# Tuning a minibinder against a Kitasatospora immunity protein

The target is a contact-dependent growth inhibition system immunity protein from Kitasatospora herbaricolor, possibly a single domain of it.

Target sequence: MMEYLAASYFHQDYRLESDSPIGNLGRFLENEGAAAGQELLSEIQVILSCDMSESEIREIWIETYRSAYNPGVDGITNRKWMECMAAFLASHLDGL

The starting design is a 77-residue minibinder: MPKGKSPDRTNKILKKLIKKAIKKIDKVAKNTKDPKDIEILKKMKKRLKEFEKNEDLDYDEVYDYMPKVLPYIKKIQ

Predicted starting complex, target first:
């Protein structure tokens, strides 16, 4: 799921799609639905629970999934970005 | 849902997740005193090592199993 998010919602022109990176995640949730959102949240929670370093999380988001959004441009770590996405999804999904 | 688009990229991430989980089990097992918890940790480690042996990991199997392992480890830490 995260590879699809990066490719479809955080492509080279992602800044044209929304005013903020979290806004692009909001568009993902609106377009793909709650089941896709829950799958993505589960994947983020696995990553955050595995004691990964900042460089390992950056490798996933930037180098492996090839997101065009670099959290460093907003002064945050890739870990913090994963945490922000998880918090957004948890707050917007039913059953929380 | 883009399942199986890049098996090599997905496989690399899955192997890293499995390796991290095994390391976490080993760390927790050193301080775990309850015999029931010790046996559960051994079973989880055995299952994760079976995943690690596969050259081509199943994305769905790994992401179905990992949410059972990681919350349990956190609970008994």

The site on the target is mostly helical. It includes the nonpolar side chains of Val46, Ile47, Cys50, Met52, Ile60 and Tyr65, along with acidic residues such as Glu3, Glu39, Glu43, Asp51, Glu56 and Glu59. The binder meets it mainly with helices 1 and 3.

All structures and outcomes here are model predictions, so experiments could show something different. Each mutant is built from the best design so far and compared with it, and its swaps carry forward only if it ranks better.

## The faces of helices 1 and 3

What happens with T10S, early in the binder's helix 1?

Prediction: The mutant ranks about the same. Thr10 only grazes the target's Glu3, and serine, a methyl group smaller, grazes Glu3 and Tyr65. That methyl seems to contribute little here, and threonine stays.

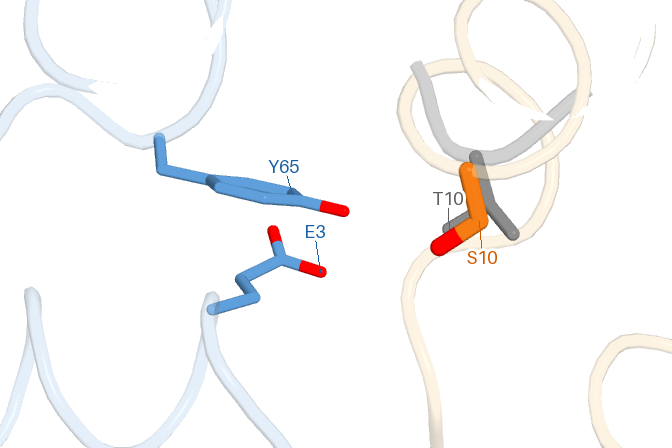
T10S beside the target's Glu3 and Tyr65, with the old side chain in gray, the new one in orange and target residues in blue. Each close-up shows one of several predicted models, with close polar atoms joined by dashes; the description keeps to bonds found in a majority of the models.

How does I13K fare, a turn further along?

Prediction: The modelled interface deteriorates sharply. The binder's Ile13 rests against the target's Ile60, Thr64 and Tyr65, whereas the lysine mutant cannot be placed reliably on the target. The likely cause is a charge pushed into a largely nonpolar pocket, where it would give up water without finding a partner.

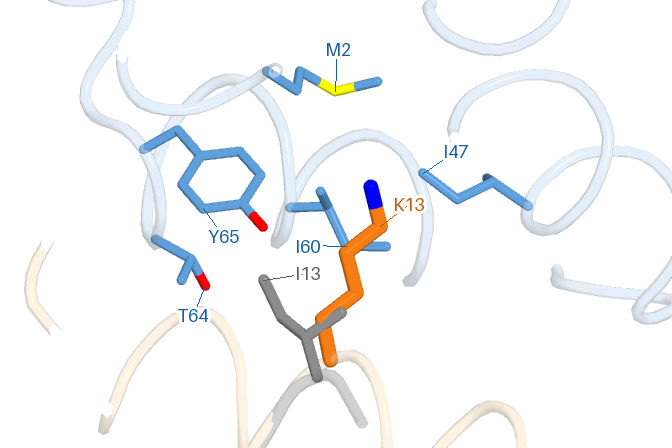
I13K laid onto the earlier design's pose, among the target's Met2, Ile47, Ile60, Thr64 and Tyr65.

What does L70I do in helix 3?

Prediction: It ranks worse. The binder's Leu70 lies against the target's Val46, Ser49 and Cys50. Isoleucine is just as greasy but branches closer to the backbone, which may fit this surface less well. The mutant's pose is too uncertain to confirm that, and leucine stays.

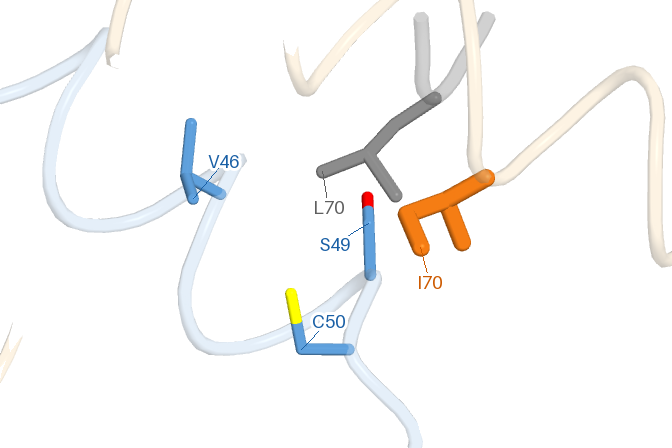
L70I near the target's Val46, Ser49 and Cys50.

Back in helix 1, what about K16R?

Prediction: Predicted binding is essentially unchanged. The binder's Lys16 touches the target's Met52 and Glu56 and forms a salt bridge with Glu59. Arginine keeps these contacts and adds a salt bridge to Glu56, while the binder's Pro2 leaves the target's Tyr4. An extra charge pair on paper need not mean a better design.

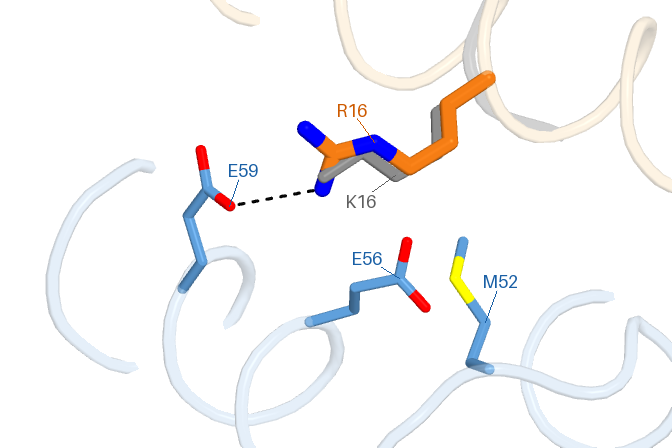
K16R with the target's Met52, Glu56 and Glu59.

How does position 13 respond to I13V?

Prediction: The modelled interface improves, making this the best design so far. Valine reaches the same target residues as isoleucine: Ile60, Thr64 and Tyr65. Nearby, the binder's Arg9 settles against the target's Glu3 and Tyr65, and Thr10 gains a backbone hydrogen bond with Glu3. The Pro2 contact with the target's Tyr4 and the Lys12 salt bridge to its Glu59 drop out.

Valine keeps the nonpolar character that lysine lacks, and its smaller size may let this end of the helix seat more snugly.

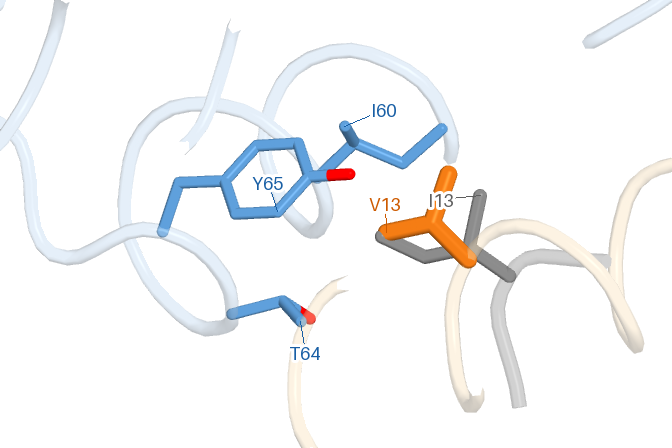
I13V against the target's Ile60, Thr64 and Tyr65.

## The surface from Val46 to Glu56

With Val13 in place, what comes of K24H, later in helix 1?

Prediction: The ranking hardly moves. The binder's Lys24 forms a salt bridge with the target's Asp51, which the shorter, mostly neutral histidine only brushes. Elsewhere, the binder's Lys16 trades the target's Met52 for a hydrogen bond to Thr64, and Lys74 meets the target's Ser49. Either the salt bridge is worth little or these shifts offset its loss. Lysine stays.

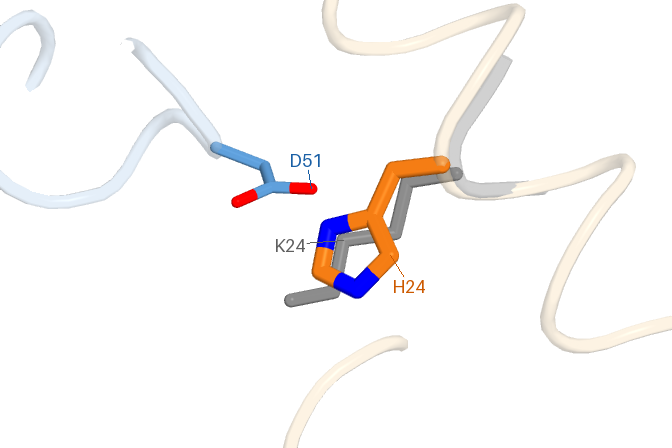
K24H next to the target's Asp51.

What does L70I do in this new background?

Prediction: This time predicted binding is about the same. Isoleucine keeps contact with the target's Ser49 but loses Val46 and Cys50, and the binder's Lys16 moves off the target's Met52. The contacts do not explain why the earlier penalty disappears. A swap's effect can depend on the rest of the design, though isoleucine helps in neither case and is left behind.

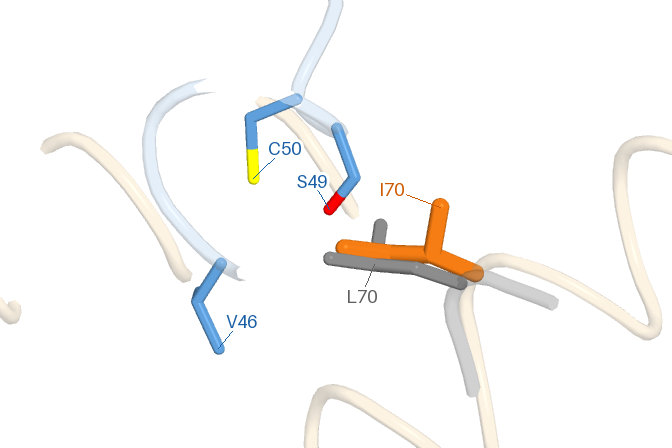
L70I in the Val13 design, with the target's Val46, Ser49 and Cys50.

What is the effect of P67A, within helix 3?

Prediction: The mutant ranks better and becomes the best design so far. The binder's Pro67 sits against the target's Val46, while alanine makes only glancing contact. The binder's Leu17 also loses touch with Val46, so added contact cannot explain the gain. One plausible reason lies in the binder itself: proline lacks the backbone NH that helical hydrogen bonding uses, whereas alanine suits helices well.

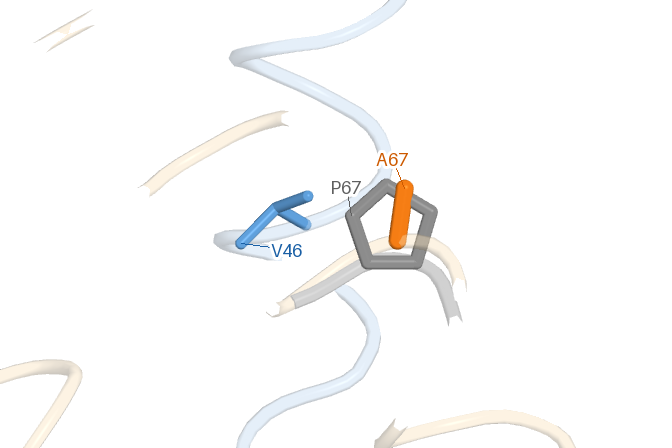
P67A beside the target's Val46.

And K20N, in helix 1?

Prediction: Predicted binding is greatly reduced. The binder's Lys20 stretches along the target's Cys50, Asp51 and Met52, hydrogen bonds to the Asp51 backbone and forms a salt bridge with Glu56. Asparagine retains only the contacts with Cys50 and Met52, and a new contact between the binder's Lys12 and the target's Thr64 does not make up the difference. Lysine's reach and positive tip both appear to matter here.

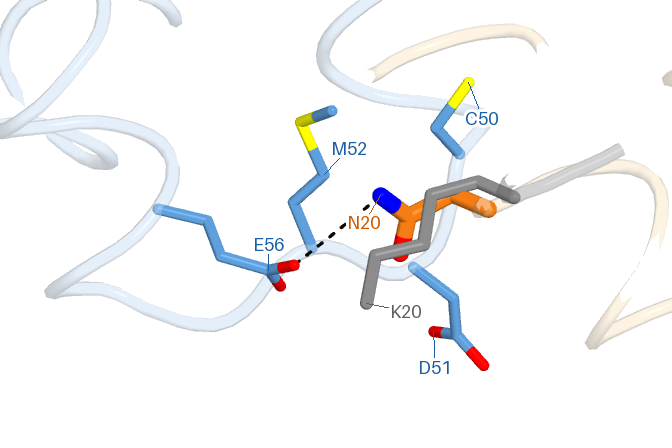
K20N with the target's Cys50, Asp51, Met52 and Glu56.

## Around the target's glutamates

How does K16L+Y59A+D64R fare, with one swap in helix 1 and two in helix 3?

Prediction: The modelled interface improves, and all three swaps join the best design so far. The binder's Leu16 gives up lysine's salt bridge to the target's Glu59, keeps Met52 and adds Ile60. Meanwhile, the binder's Lys12 pairs with Glu59 again, and its Met1 meets the target's Met1 and Ala36.

The binder's Tyr59 hydrogen bonds to the target's Glu39 and leans on Glu43, but Ala59 has no lasting contact. Neither Asp64 nor Arg64 holds on to the target. Leucine may extend the nonpolar core, and arginine may suit an acidic target from a distance, but no single swap can take the credit.

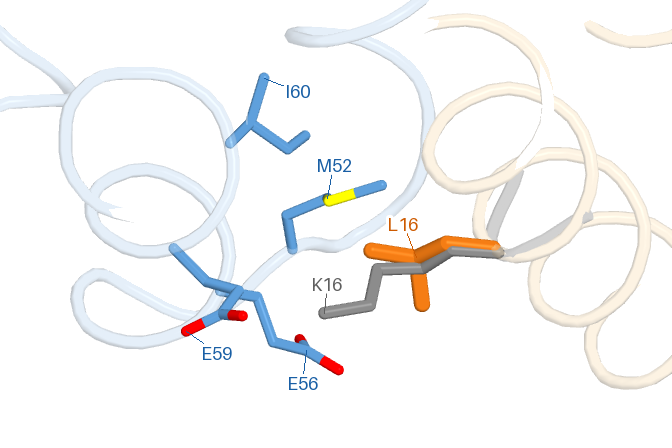
K16L among the target's Met52, Glu56, Glu59 and Ile60.

What follows from A59T, at the same helix 3 position just changed?

Prediction: The mutant ranks level with the best design so far. Alanine stands clear of the target, and threonine just skims its Glu43. The binder's Thr10 gains a hydrogen bond to the target's Tyr65, while Met1 loses the target's Ala36. Position 59 seems to contribute little with either small residue, and alanine stays.

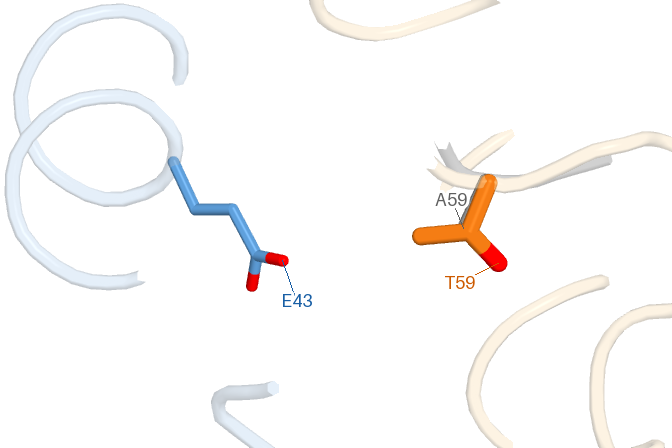
A59T near the target's Glu43.

What about Y63E, one turn along?

Prediction: It ranks far worse. The binder's Tyr63 lies across the target's Glu43 and Val46. Glutamate loses Val46 and brings a negative charge close to Glu43. The binder's Leu17 regains Val46, and Met1 loses the target's Ala36. Charge repulsion and the loss of the ring's broad surface probably both contribute.

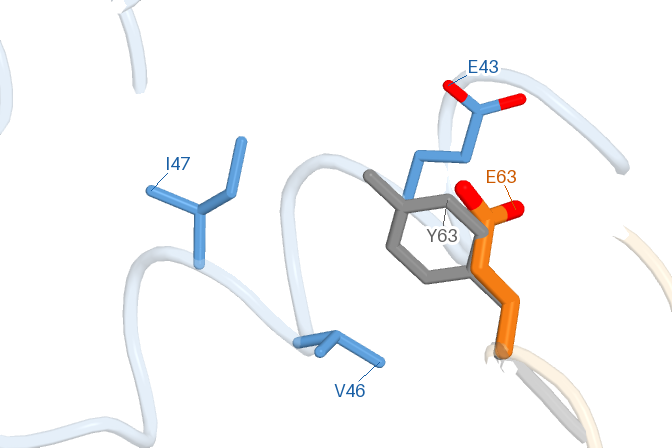
Y63E with the target's Glu43, Val46 and Ile47.

How do the binder's loops respond to G4R+P7T+L57A?

Prediction: There is no clear change in predicted binding. Positions 4 and 57 make no sustained target contact before or after. Thr7 touches the target's Glu3, as proline does, and adds a hydrogen bond to it.

Elsewhere, the binder's Lys20 picks up the target's Asp51, including a hydrogen bond to its backbone, Asp60 meets the target's Glu39, and Met1 leaves Ala36. The loops appear tolerant, although the swaps could be cancelling one another. None is kept.

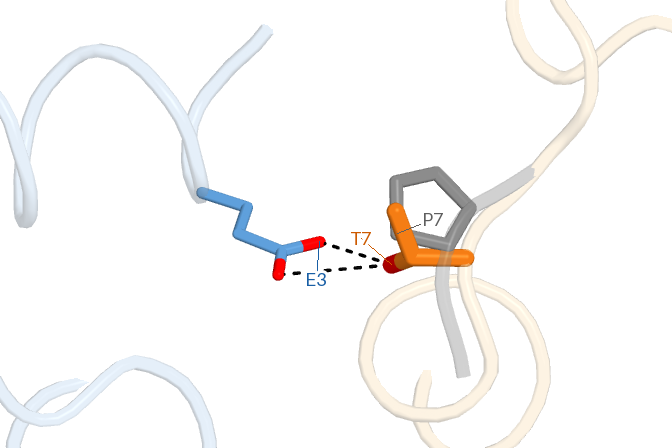
P7T beside the target's Glu3.

What does D60A bring to helix 3?

Prediction: The modelled interface is neither better nor worse. The binder's Asp60 sits near the target's like-charged Glu39, and alanine removes that encounter without making a contact of its own. The binder's Lys12 also loses its salt bridge to the target's Glu59. The repulsion may be mild, or that loss may mask the relief. Aspartate stays.

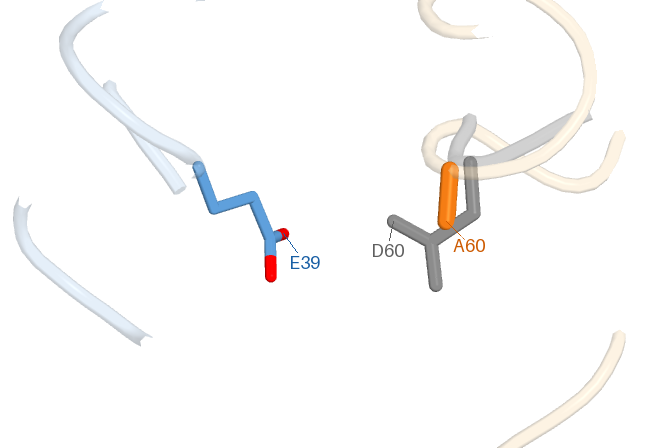
D60A near the target's Glu39.

## Positions 9 and 20, with helix 3

What happens with R9M, early in helix 1?

Prediction: Predicted binding is reduced. The binder's Arg9 touches the target's Glu3, Thr64, Tyr65 and Arg66, despite sharing a charge with the last. Methionine keeps all but Arg66, and the binder's Leu17 regains the target's Val46. Removing the like-charge pairing brings no net benefit, perhaps because arginine's length and its positive charge near Glu3 count for more.

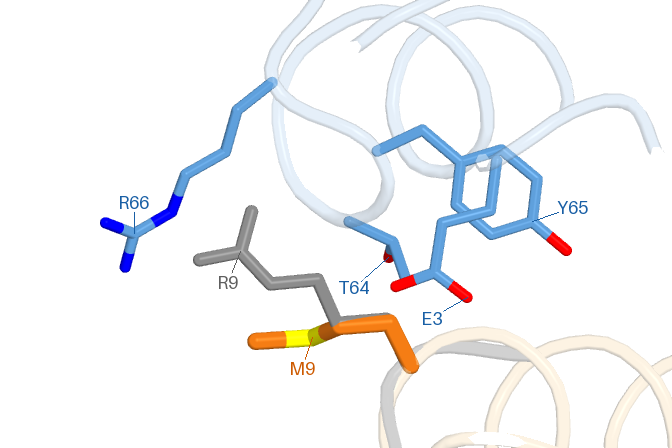
R9M among the target's Glu3, Thr64, Tyr65 and Arg66.

How does R9I+Y63N+L70Y do, across both helices?

Prediction: The mutant ranks much worse. The binder's Ile9 keeps the target's Thr64 and Tyr65 but loses Glu3 and Arg66. Asn63 only brushes Glu43 and Val46, where tyrosine sits firmly, and Tyr70 holds Ser49 and Cys50 but not Val46.

The binder's Leu17 returns to Val46, while Met1 loses its target contacts and Lys12 leaves Thr64. The drop agrees with the single swaps at positions 9 and 63, but it cannot be divided among these three.

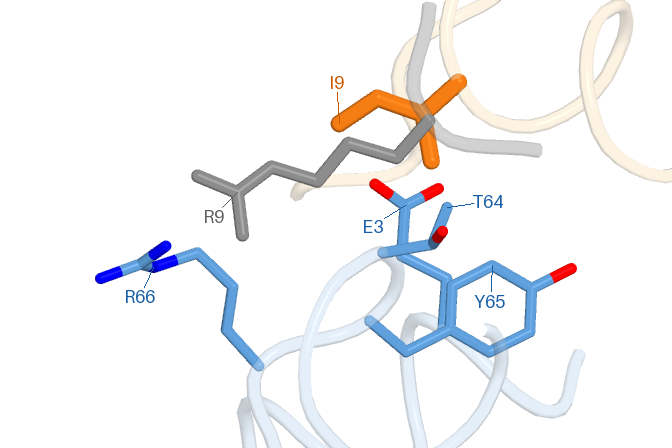
R9I with the target's Glu3, Thr64, Tyr65 and Arg66.

What comes of K20G+A67K+L70I, also spanning both helices?

Prediction: The modelled interface deteriorates badly. The binder's Gly20 loses lysine's contact with the target's Cys50 and its salt bridge to Glu56, making only a backbone hydrogen bond with Asp51. Lys67 skims the target's Ser42 instead of Val46, and Ile70 keeps Val46 and Ser49 but loses Cys50.

Other contacts shuffle: the binder's Arg9 trades the target's Arg66 for a salt bridge to Glu3, Leu16 meets Glu59, Leu17 meets Val46, and Met1 lets go. Given K20N, losing Lys20 is a likely contributor, and glycine may also loosen the helix, though neither effect is isolated.

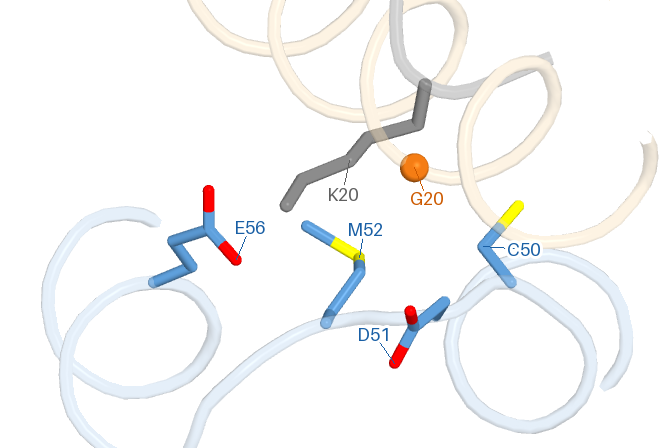
K20G beside the target's Cys50, Asp51, Met52 and Glu56.

## The whole interface

The best design overall carries I13V+K16L+Y59A+D64R+P67A. It ranks far better than the start, and its interface is predicted with confidence.

Final sequence: MPKGKSPDRTNKVLKLLIKKAIKKIDKVAKNTKDPKDIEILKKMKKRLKEFEKNEDLDADEVYRYMAKVLPYIKKIQ

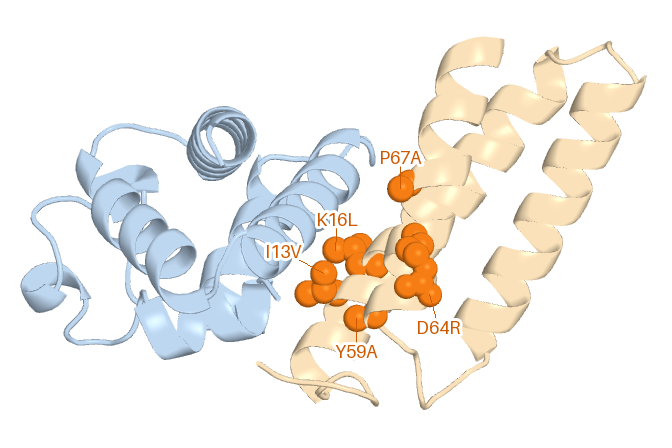
The final complex, with the target in pale blue, the binder in pale orange and the side chains that differ from the start as orange spheres.

The predictions favor a nonpolar core on the binder's helix 1. Position 13 does best with a compact hydrophobic residue, valine, against the target's Ile60, Thr64 and Tyr65. Leu16 and Leu17 continue that surface over the target's Met52, Ile60, Ile47 and Cys50, though Leu16 is supported only as part of a combination and Leu17 is never varied.

They also favor long, positive side chains on either side of this core: Arg9 near the target's Glu3 and Tyr65, and Lys20 reaching its Glu56. On helix 3, the preferred design covers the target's Val46 with aromatic Tyr63, Met66 and Leu70, and has alanine in place of proline at position 67.

The changes to avoid, by these predictions, are lysine at position 13, an acid at 63 facing the target's Glu43, and shorter, uncharged replacements for Arg9 or Lys20. Binder positions 10, 24, 59 and 60 look more forgiving, and an added salt bridge or hydrogen bond does not by itself promise better predicted binding.